Biochemist: An aspartate caps off one helix of our target, an alphaproteobacterial glycosyltransferase, right beside a hydrophobic patch. A 63-residue minibinder is designed to cover both.

Target sequence: MQRTLVIMVKEPHPGRVKTRLGRDIGMVGAAWWFRHQTRSLIRRLRDPRWQVVLAVSPDREGVLSRVWPADLPRAPQGRGDLGDRMGRMLRDAPKGPVCLIGADIPGITKAHIAGAFKALGPAQMVFGPAPDGGYWLVGAQRYGALPRGLFCDVRWSTEHALADTLASIPGCRVTLLEPLRDVDTVADLHG

Starting binder: MVDYEEFGASKEEMKEFEEIMKERYPKIKNFKKYLRKYAKYAKKNGEKPSLFKAFLFYYNLYR

Predicted starting complex, target first:
Amino acid sequence: MQRTLVIMVKEPHPGRVKTRLGRDIGMVGAAWWFRHQTRSLIRRLRDPRWQVVLAVSPDREGVLSRVWPADLPRAPQGRGDLGDRMGRMLRDAPKGPVCLIGADIPGITKAHIAGAFKALGPAQMVFGPAPDGGYWLVGAQRYGALPRGLFCDVRWSTEHALADTLASIPGCRVTLLEPLRDVDTVADLHG
Amino acid sequence: MVDYEEFGASKEEMKEFEEIMKERYPKIKNFKKYLRKYAKYAKKNGEKPSLFKAFLFYYNLYR
């Protein structure tokens, strides 16, 4: 089955991306860094073993954007909170196993993505934990419907996001991957 | 006649979808025809239609 890597990307507007970093180095500089890192991440993760799809935000501006490669399929994330958007992408990705990542973690490699898809062989879902209590990756095997209740009652933007997500899918066979960290502050640029 | 409820989307979401697709992809001359082609493709592949898939379908027609 065709493997799909969905990369969630946001238009890199000053003051709307990486605002904590922007307070340290300027909002224009943070947006430029985010644009650069996101473009680099997209290029680095293109591989014949999976089809890259860009899930863009905001809906209209992201679809029309000239920031991202024009040759990659793209679609808007849609309305709703993070759970609504991720659930839509996991449900509606092209047929086959799907992995979904954000663009905030510059350390993601092809080996990380390949490992996630390999773990989806025996696991129904996989998660890549982040140290802040969220996750850098969620993947689904998709031989059947997604677990009912997935993303229900999750406290987004808190240290509880991964734990709440796991609680939303009791009985699901889950594998946790190695942790990776986001870049949010000037200190993170050195780590 | 396009059945918006098959996509699991509101009328407002379908209108926004149409406007965005026409602006981004001017090769789509007849939006109803695009949706019918997508619906046929989804049926052939055993997939339920959705807006996310309908956006991606362009890359199957115009690669």
């Amino acid at each position: 089955m065709q493997r799909t890597l969905v990369i969630m990307v946001k238009e890199p507007h000053p003051g709307r991306v990486k605002t904590r970093l922007g307070r340290d180095i300027g909002m224009v500089g943070a947006a430029w860094w985010f644009r650069h890192q996101t473009r680099s991440l997209i290029r680095r993760l293109r591989d014949p073993r999976w089809q890259v799809v860009l899930a863009v935000s905001p809906d209209r501006e992201g679809v029309l954007s000239r920031v991202w490669p024009a040759d990659l399929p793209r679609a808007p994330q849609g309305r709703g909170d993070l759970g609504d958007r991720m659930g839509r992408m996991l449900r509606d990705a092209p047929k086959g196993p799907v992995c979904l990542i954000g663009a905030d973690i510059p350390g993601i490699t092809k080996a990380h993505i390949a490992g996630a898809f390999k773990a989806l062989g025996p696991a129904q879902m996989v998660f890549g934990p982040a140290p802040d209590g969220g996750y850098w990756l969620v993947g689904a095997q998709r031989y059947g419907a997604l677990p009912r209740g997935l993303f229900c009652d999750v406290r987004w933007s808190t240290e509880h996001a991964l734990a709440d997500t796991l609680a939303s899918i009791p009985g699901c066979r889950v594998t946790l991957l190695e942790p990776l960290r986001d870049v949010d502050t000037v200190a993170d640029l050195h780590g | 006649m396009v059945d918006y409820e098959e996509f699991g989307a509101s009328k407002e979401e379908m209108k926004e979808f149409e406007e965005i697709m026409k602006e981004r992809y001017p090769k789509i001359k007849n939006f109803k025809k695009y949706l019918r082609k997508y619906a046929k493709y989804a049926k052939k592949n055993g997939e339920k239609p959705s807006l996310f898939k309908a956006f991606l379908f362009y890359y199957n027609l115009y690669r």

How do they meet?

Structural biologist: Every structure and outcome here is a prediction, with no binding measurements behind it. The binder's first helix lies along target R60, V63 and L64. Its third helix covers target V53, L72 through P76, M89 and P94, and a loop reaches that aspartate, D92. Each trial is compared with the baseline, the best design so far.

Biochemist: The first trial is E13Y+I20L+L56Q. What do the original residues touch?

Structural biologist: E13 grazes target R79, I20 rests on R60 and V63, and L56 sits among V53, P73, R74, A75 and P94. The variant ranks far lower, with no reliable binding pose. A polar glutamine probably suits that greasy patch poorly, but the mutations share the blame.

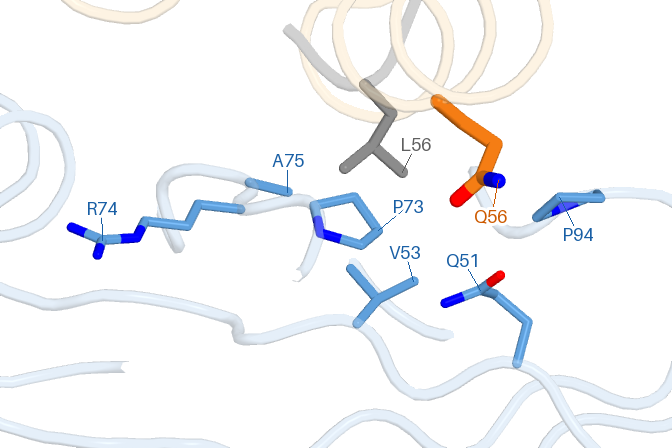
L56Q near target V53, P73, A75 and P94, with the old side chain gray, the new one orange and target residues blue. Here and below, any dashes link polar atoms that lie close in one sampled model; the description keeps to bonds found in a majority of the models.

Biochemist: What about S50N, in the binder's loop?

Structural biologist: S50 touches target D92 and hydrogen-bonds to it. The ranking is about level, so the baseline stays. Asparagine bonds to the D92 backbone, seemingly trading one polar contact for another. Binder F52 and K53 gain target P94 and binder Y59 bonds to the D71 backbone, while K53 leaves D92 and L56 leaves R74 and A75.

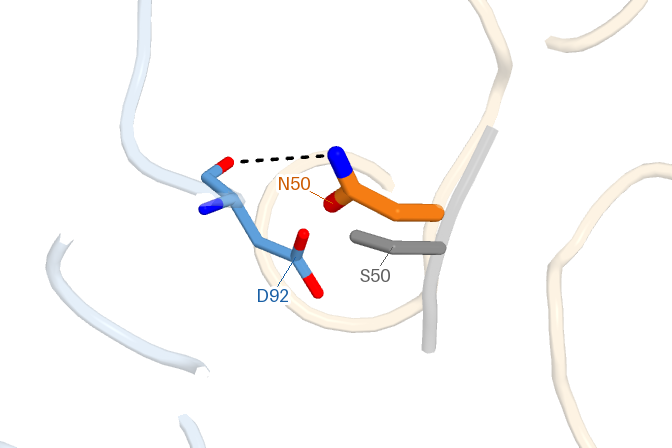
S50N beside target D92.

Biochemist: And Y25K+E47K+L56V?

Structural biologist: Y25 skims target R74, E47 skims K95, and L56 occupies the hydrophobic patch. This ranks lower, and its placement is uncertain. Both lysines bring positive charge toward basic target residues, and valine has less reach than leucine. Either effect could matter.

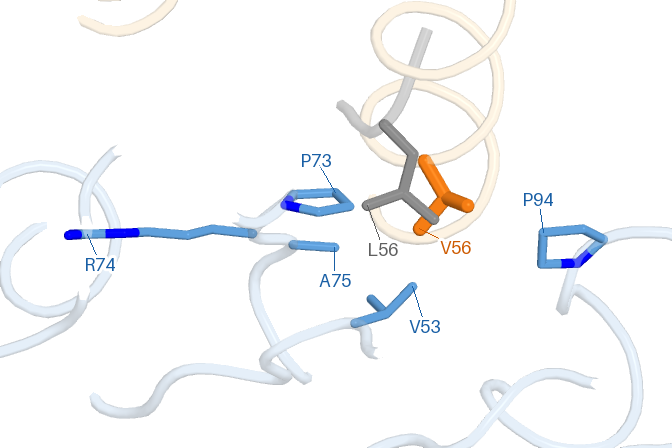
L56V with target V53, P73, R74, A75 and P94.

Biochemist: What does I20F do alone?

Structural biologist: I20 lies against target R60 and V63. With phenylalanine the design ranks far lower and finds no convincing pose. I infer that the space against this target helix is particular about shape and accommodates a ring badly.

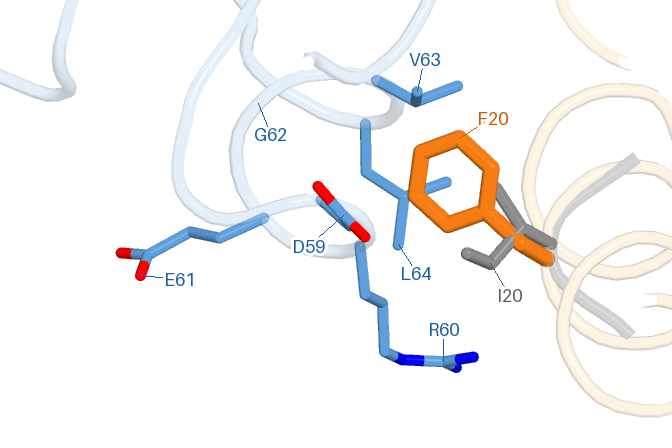
I20F, overlaid on the baseline pose, along target D59 through L64.

Biochemist: How does K53I fare?

Structural biologist: Binder K53 leans on target D92. Isoleucine ranks far lower, leaving no dependable interface to inspect. This edge of the site may need a flexible side chain with a polar tip, which a branched hydrocarbon cannot supply.

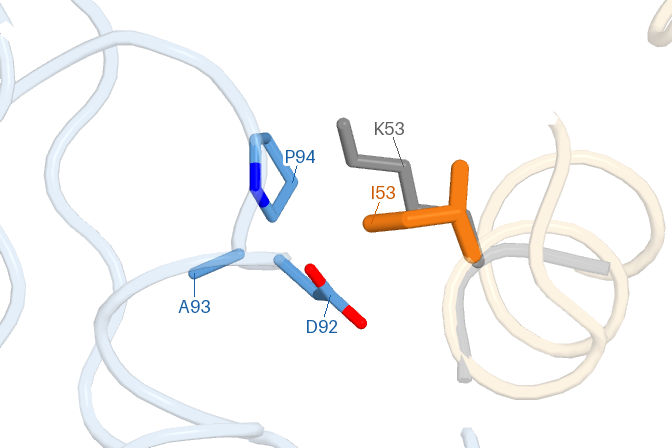
K53I near target D92, A93 and P94.

Biochemist: Back in the loop, what about S50Y?

Structural biologist: It replaces the serine bonded to target D92, and the result ranks far lower. The pose is unresolved. Tyrosine keeps a hydroxyl, but on a long ring that probably cannot fit where serine and asparagine do.

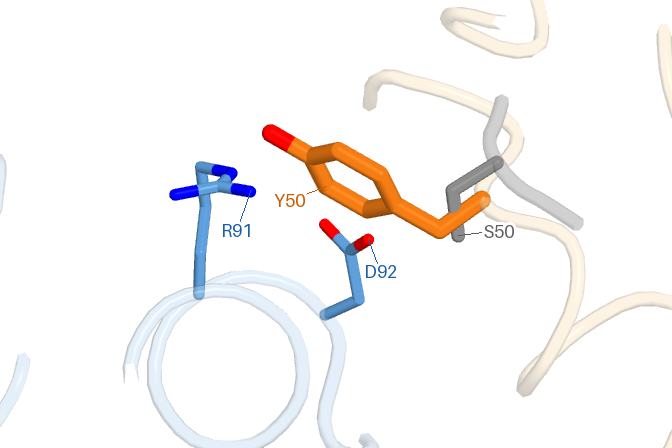
S50Y, overlaid on the baseline pose, beside target R91 and D92.

Biochemist: Next is R24K+F52L+F55V. What is being replaced?

Structural biologist: R24 touches target V63 and L64, bonds to the V63 backbone, and sits near the like-charged R74. F52 covers A75, M89 and D92, while F55 covers V63, A75 and P76. The ranking is essentially unchanged, and the mutations are not kept. K24 still touches V63 but loses the bond. L52 gives up M89 and gains V53 and A93, and V55 shifts to P73. The smaller side chains appear to find compensating contacts.

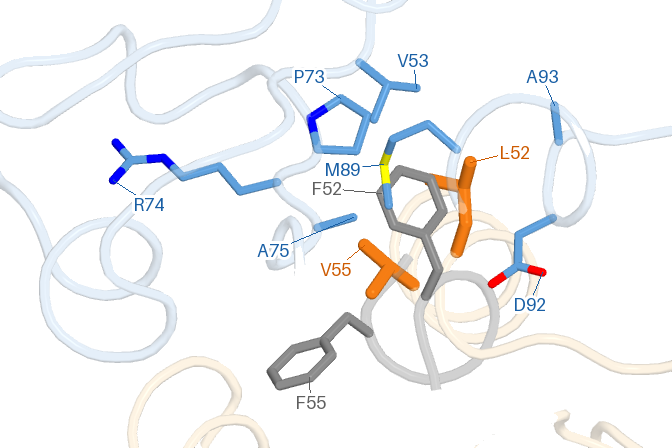
F52L+F55V with target V53, P73, A75, M89, D92 and A93.

Biochemist: And the related R24S+F52L+F55L?

Structural biologist: The same residues go: R24 by target V63, F52 by M89 and F55 by P76. This combination ranks far lower, without a trustworthy pose. Since the previous trial tolerates F52L, suspicion falls on R24S or F55L. Serine may be too short to reach the target helix, but nothing separates the two.

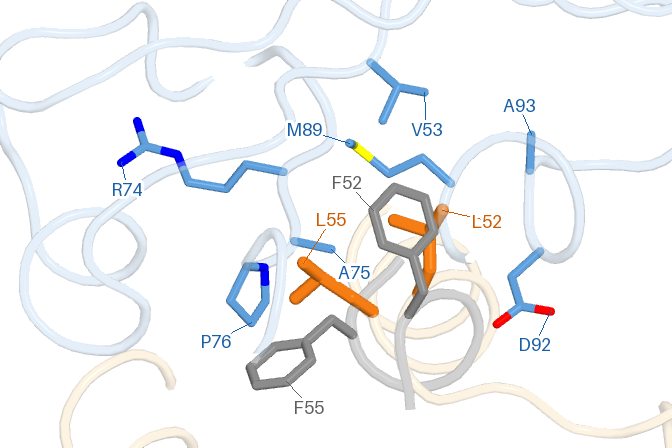
F52L+F55L, overlaid on the baseline pose, with target V53, A75, P76, M89 and D92.

Biochemist: What happens with E23K+A39I+F52R?

Structural biologist: E23 forms a salt bridge with target R60 and touches L64. A39, in the second helix, has no lasting target contact, and F52 covers A75, M89 and D92. The design ranks lower and cannot be placed with confidence. Reversing the charge opposite R60 could hurt, as could putting arginine against a methionine and an alanine.

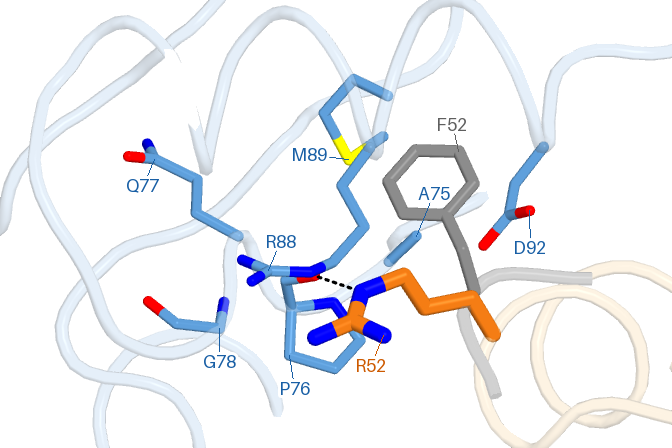
F52R near target A75, P76, R88, M89 and D92.

Biochemist: How about I20W?

Structural biologist: Again the outgoing isoleucine contacts target R60 and V63. Tryptophan ranks far lower, with no credible pose. Together with phenylalanine, it suggests that extra hydrophobic bulk cannot substitute for fit here.

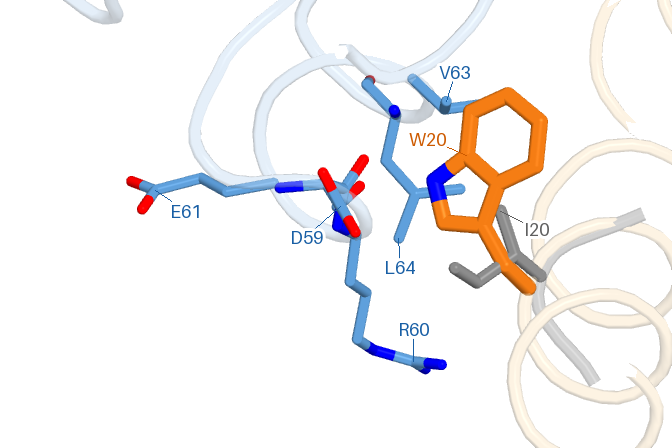
I20W, overlaid on the baseline pose, near target R60, V63 and L64.

Biochemist: And F55Y?

Structural biologist: F55 lies across target V63, A75 and P76. Tyrosine ranks far higher and becomes the baseline. Its ring keeps the same partners, and no hydrogen bond to the target appears for its hydroxyl. Binder Y59 now touches D71 and bonds to its backbone, while L56 loses R74 and A75. The helix may sit better, but similar shifts accompany S50N without benefit, so the contacts do not explain the size of the gain.

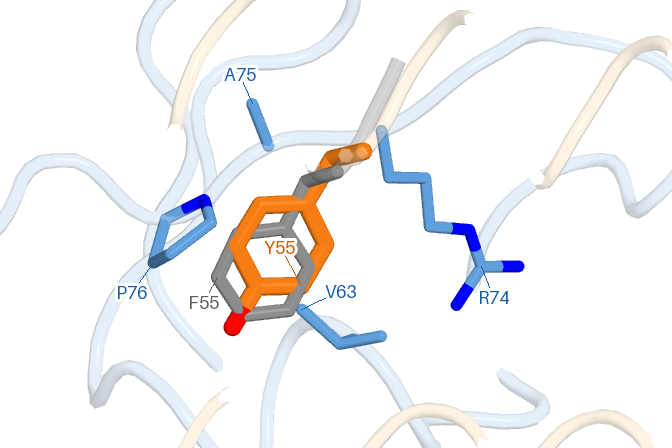
F55Y with target V63, R74, A75 and P76.

Biochemist: What does S50N do on this baseline?

Structural biologist: Here S50 touches target D92 without a hydrogen bond. Asparagine ranks higher and is carried forward with F55Y. It keeps the contact and bonds to the D92 backbone. That plausibly explains the different outcomes: earlier it replaces a bond, whereas now it adds one.

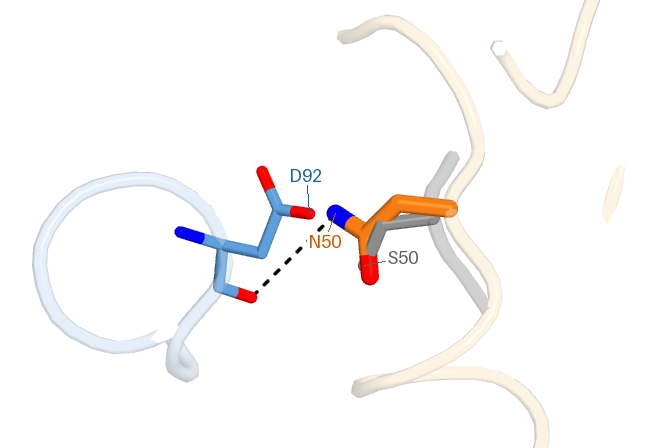
S50N next to target D92 in the F55Y background.

Biochemist: Then comes I20D+N50K+K53I.

Structural biologist: In this baseline I20 contacts target R60, V63 and L64, N50 bonds to D92, and K53 rests on A93 and P94. The variant ranks far lower and has no well-defined pose. K53I is already costly alone in the starting design. Placing aspartate against hydrophobic residues and removing the asparagine may add to the damage.

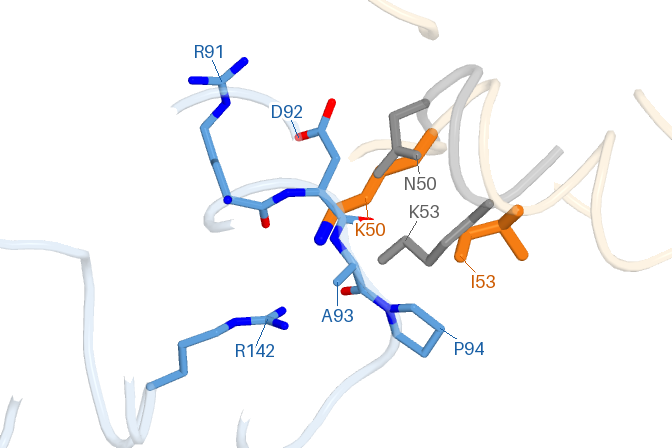
N50K+K53I, overlaid on the baseline pose, near target R91 through P94 and R142.

Biochemist: What about K53Q?

Structural biologist: The lysine lies along target A93 and P94. Glutamine ranks about the same, so lysine stays. It preserves those contacts and adds hydrogen bonds to the D92 and A93 backbone. Positive charge therefore seems dispensable, and the new bonds may merely replace ones made with water.

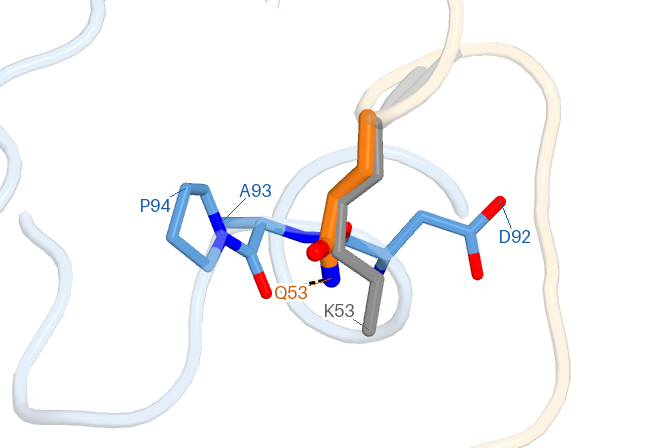
K53Q with target D92, A93 and P94.

Biochemist: And I20Y+F52W+K53Y?

Structural biologist: I20 sits on the target's R60 to L64 stretch, and K53 on A93 and P94. F52 is now nestled among V53, A75, M89, D92, A93 and P94. The ranking is far lower, with the pose in doubt. Crowding is a reasonable guess, especially given the other rings at binder position 20, though no mutation is isolated.

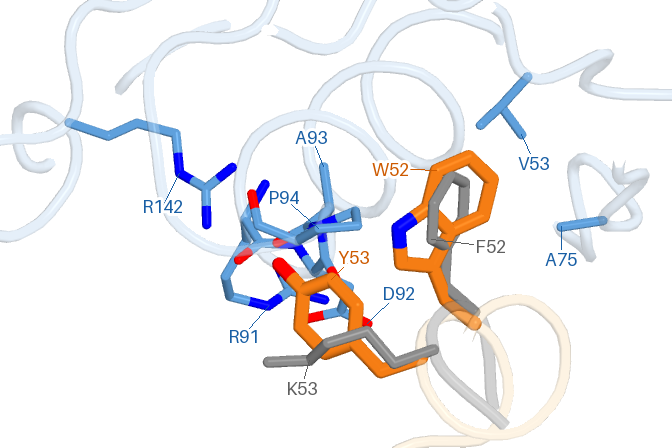
F52W+K53Y, overlaid on the baseline pose, with target V53, A75, D92, A93 and P94.

Biochemist: How does S10T+R24K+Y59F compare?

Structural biologist: S10 has no steady partner on the target. R24 now touches L64, still near R74, and Y59 covers D71, L72 and P73 while bonding to the D71 backbone. This ranks higher, and all three mutations join the baseline. T10 also lacks a steady contact, while K24 keeps L64 and bonds to the V63 backbone. F59 retains the ring contacts without the hydrogen bond, suggesting that bond is expendable. The credit belongs to the set.

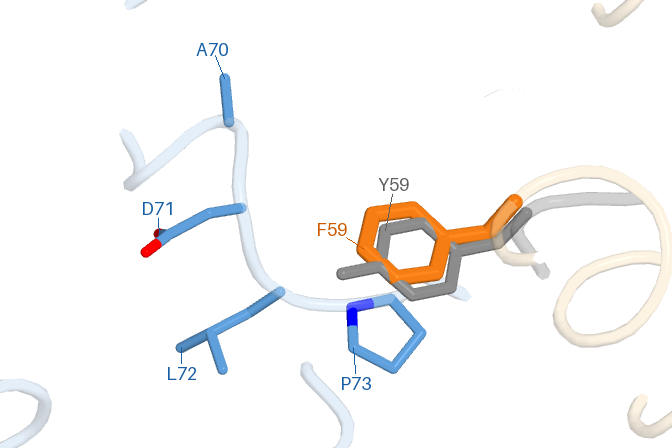
Y59F beside target A70, D71, L72 and P73.

Biochemist: What does K53Q give in this background?

Structural biologist: K53 still rests on target A93 and P94. The ranking holds level, and the baseline stands. Glutamine again keeps those contacts and bonds to the D92 and A93 backbone, and binder E47 now touches target K95. Added contacts apparently need not bring a net gain.

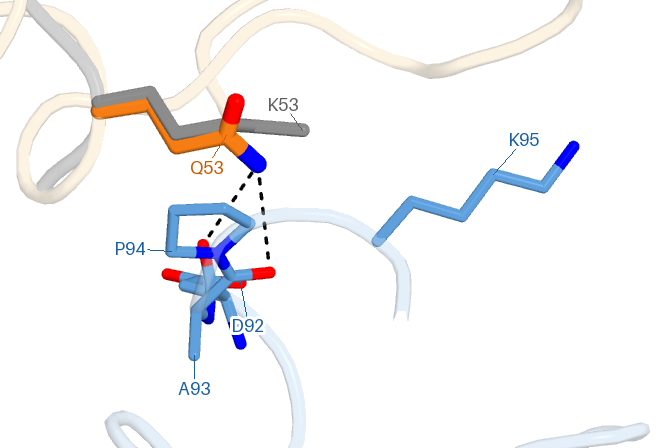
K53Q near target D92, A93, P94 and K95.

Biochemist: Which design is best overall?

Structural biologist: The one carrying S10T+R24K+S50N+F55Y+Y59F. It ranks far higher than the start, and its interface is confidently predicted.

Final binder: MVDYEEFGATKEEMKEFEEIMKEKYPKIKNFKKYLRKYAKYAKKNGEKPNLFKAYLFYFNLYR

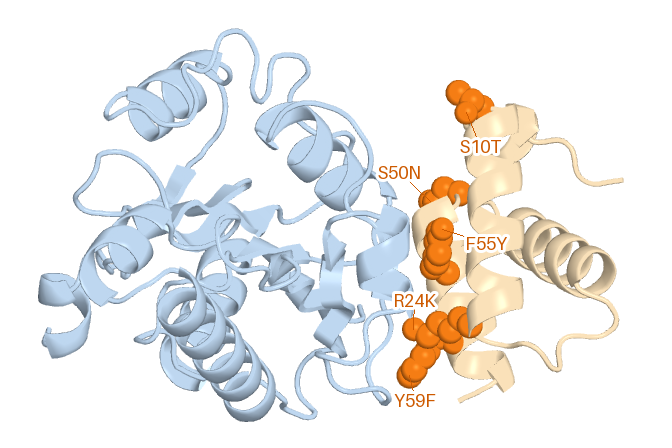
The final complex, with the target pale blue, the binder pale orange and the side chains that differ from the start as orange spheres.

Biochemist: So what does this target want from a binder?

Structural biologist: The predictions favor a hydrophobic face on the binder's third helix: F52 by target M89, L56 against V53, P73 and P94, and a ring at position 59 over L72 and P73. Tyrosine at binder position 55, across target V63, A75 and P76, gives the clearest single gain.

On the first helix, they favor keeping I20 against target R60, V63 and L64, with E23 opposite R60 and a long side chain such as K24 reaching the V63 backbone. At the other edge, they favor N50 bonding to the backbone of target D92, and lysine or glutamine at binder position 53 along A93 and P94.

They argue against large rings at binder positions 20 and 50, and against isoleucine at 53. Charged, polar or smaller replacements at the hydrophobic contacts, and charge reversal at binder E23, also warrant caution, although that evidence comes only from combined mutations.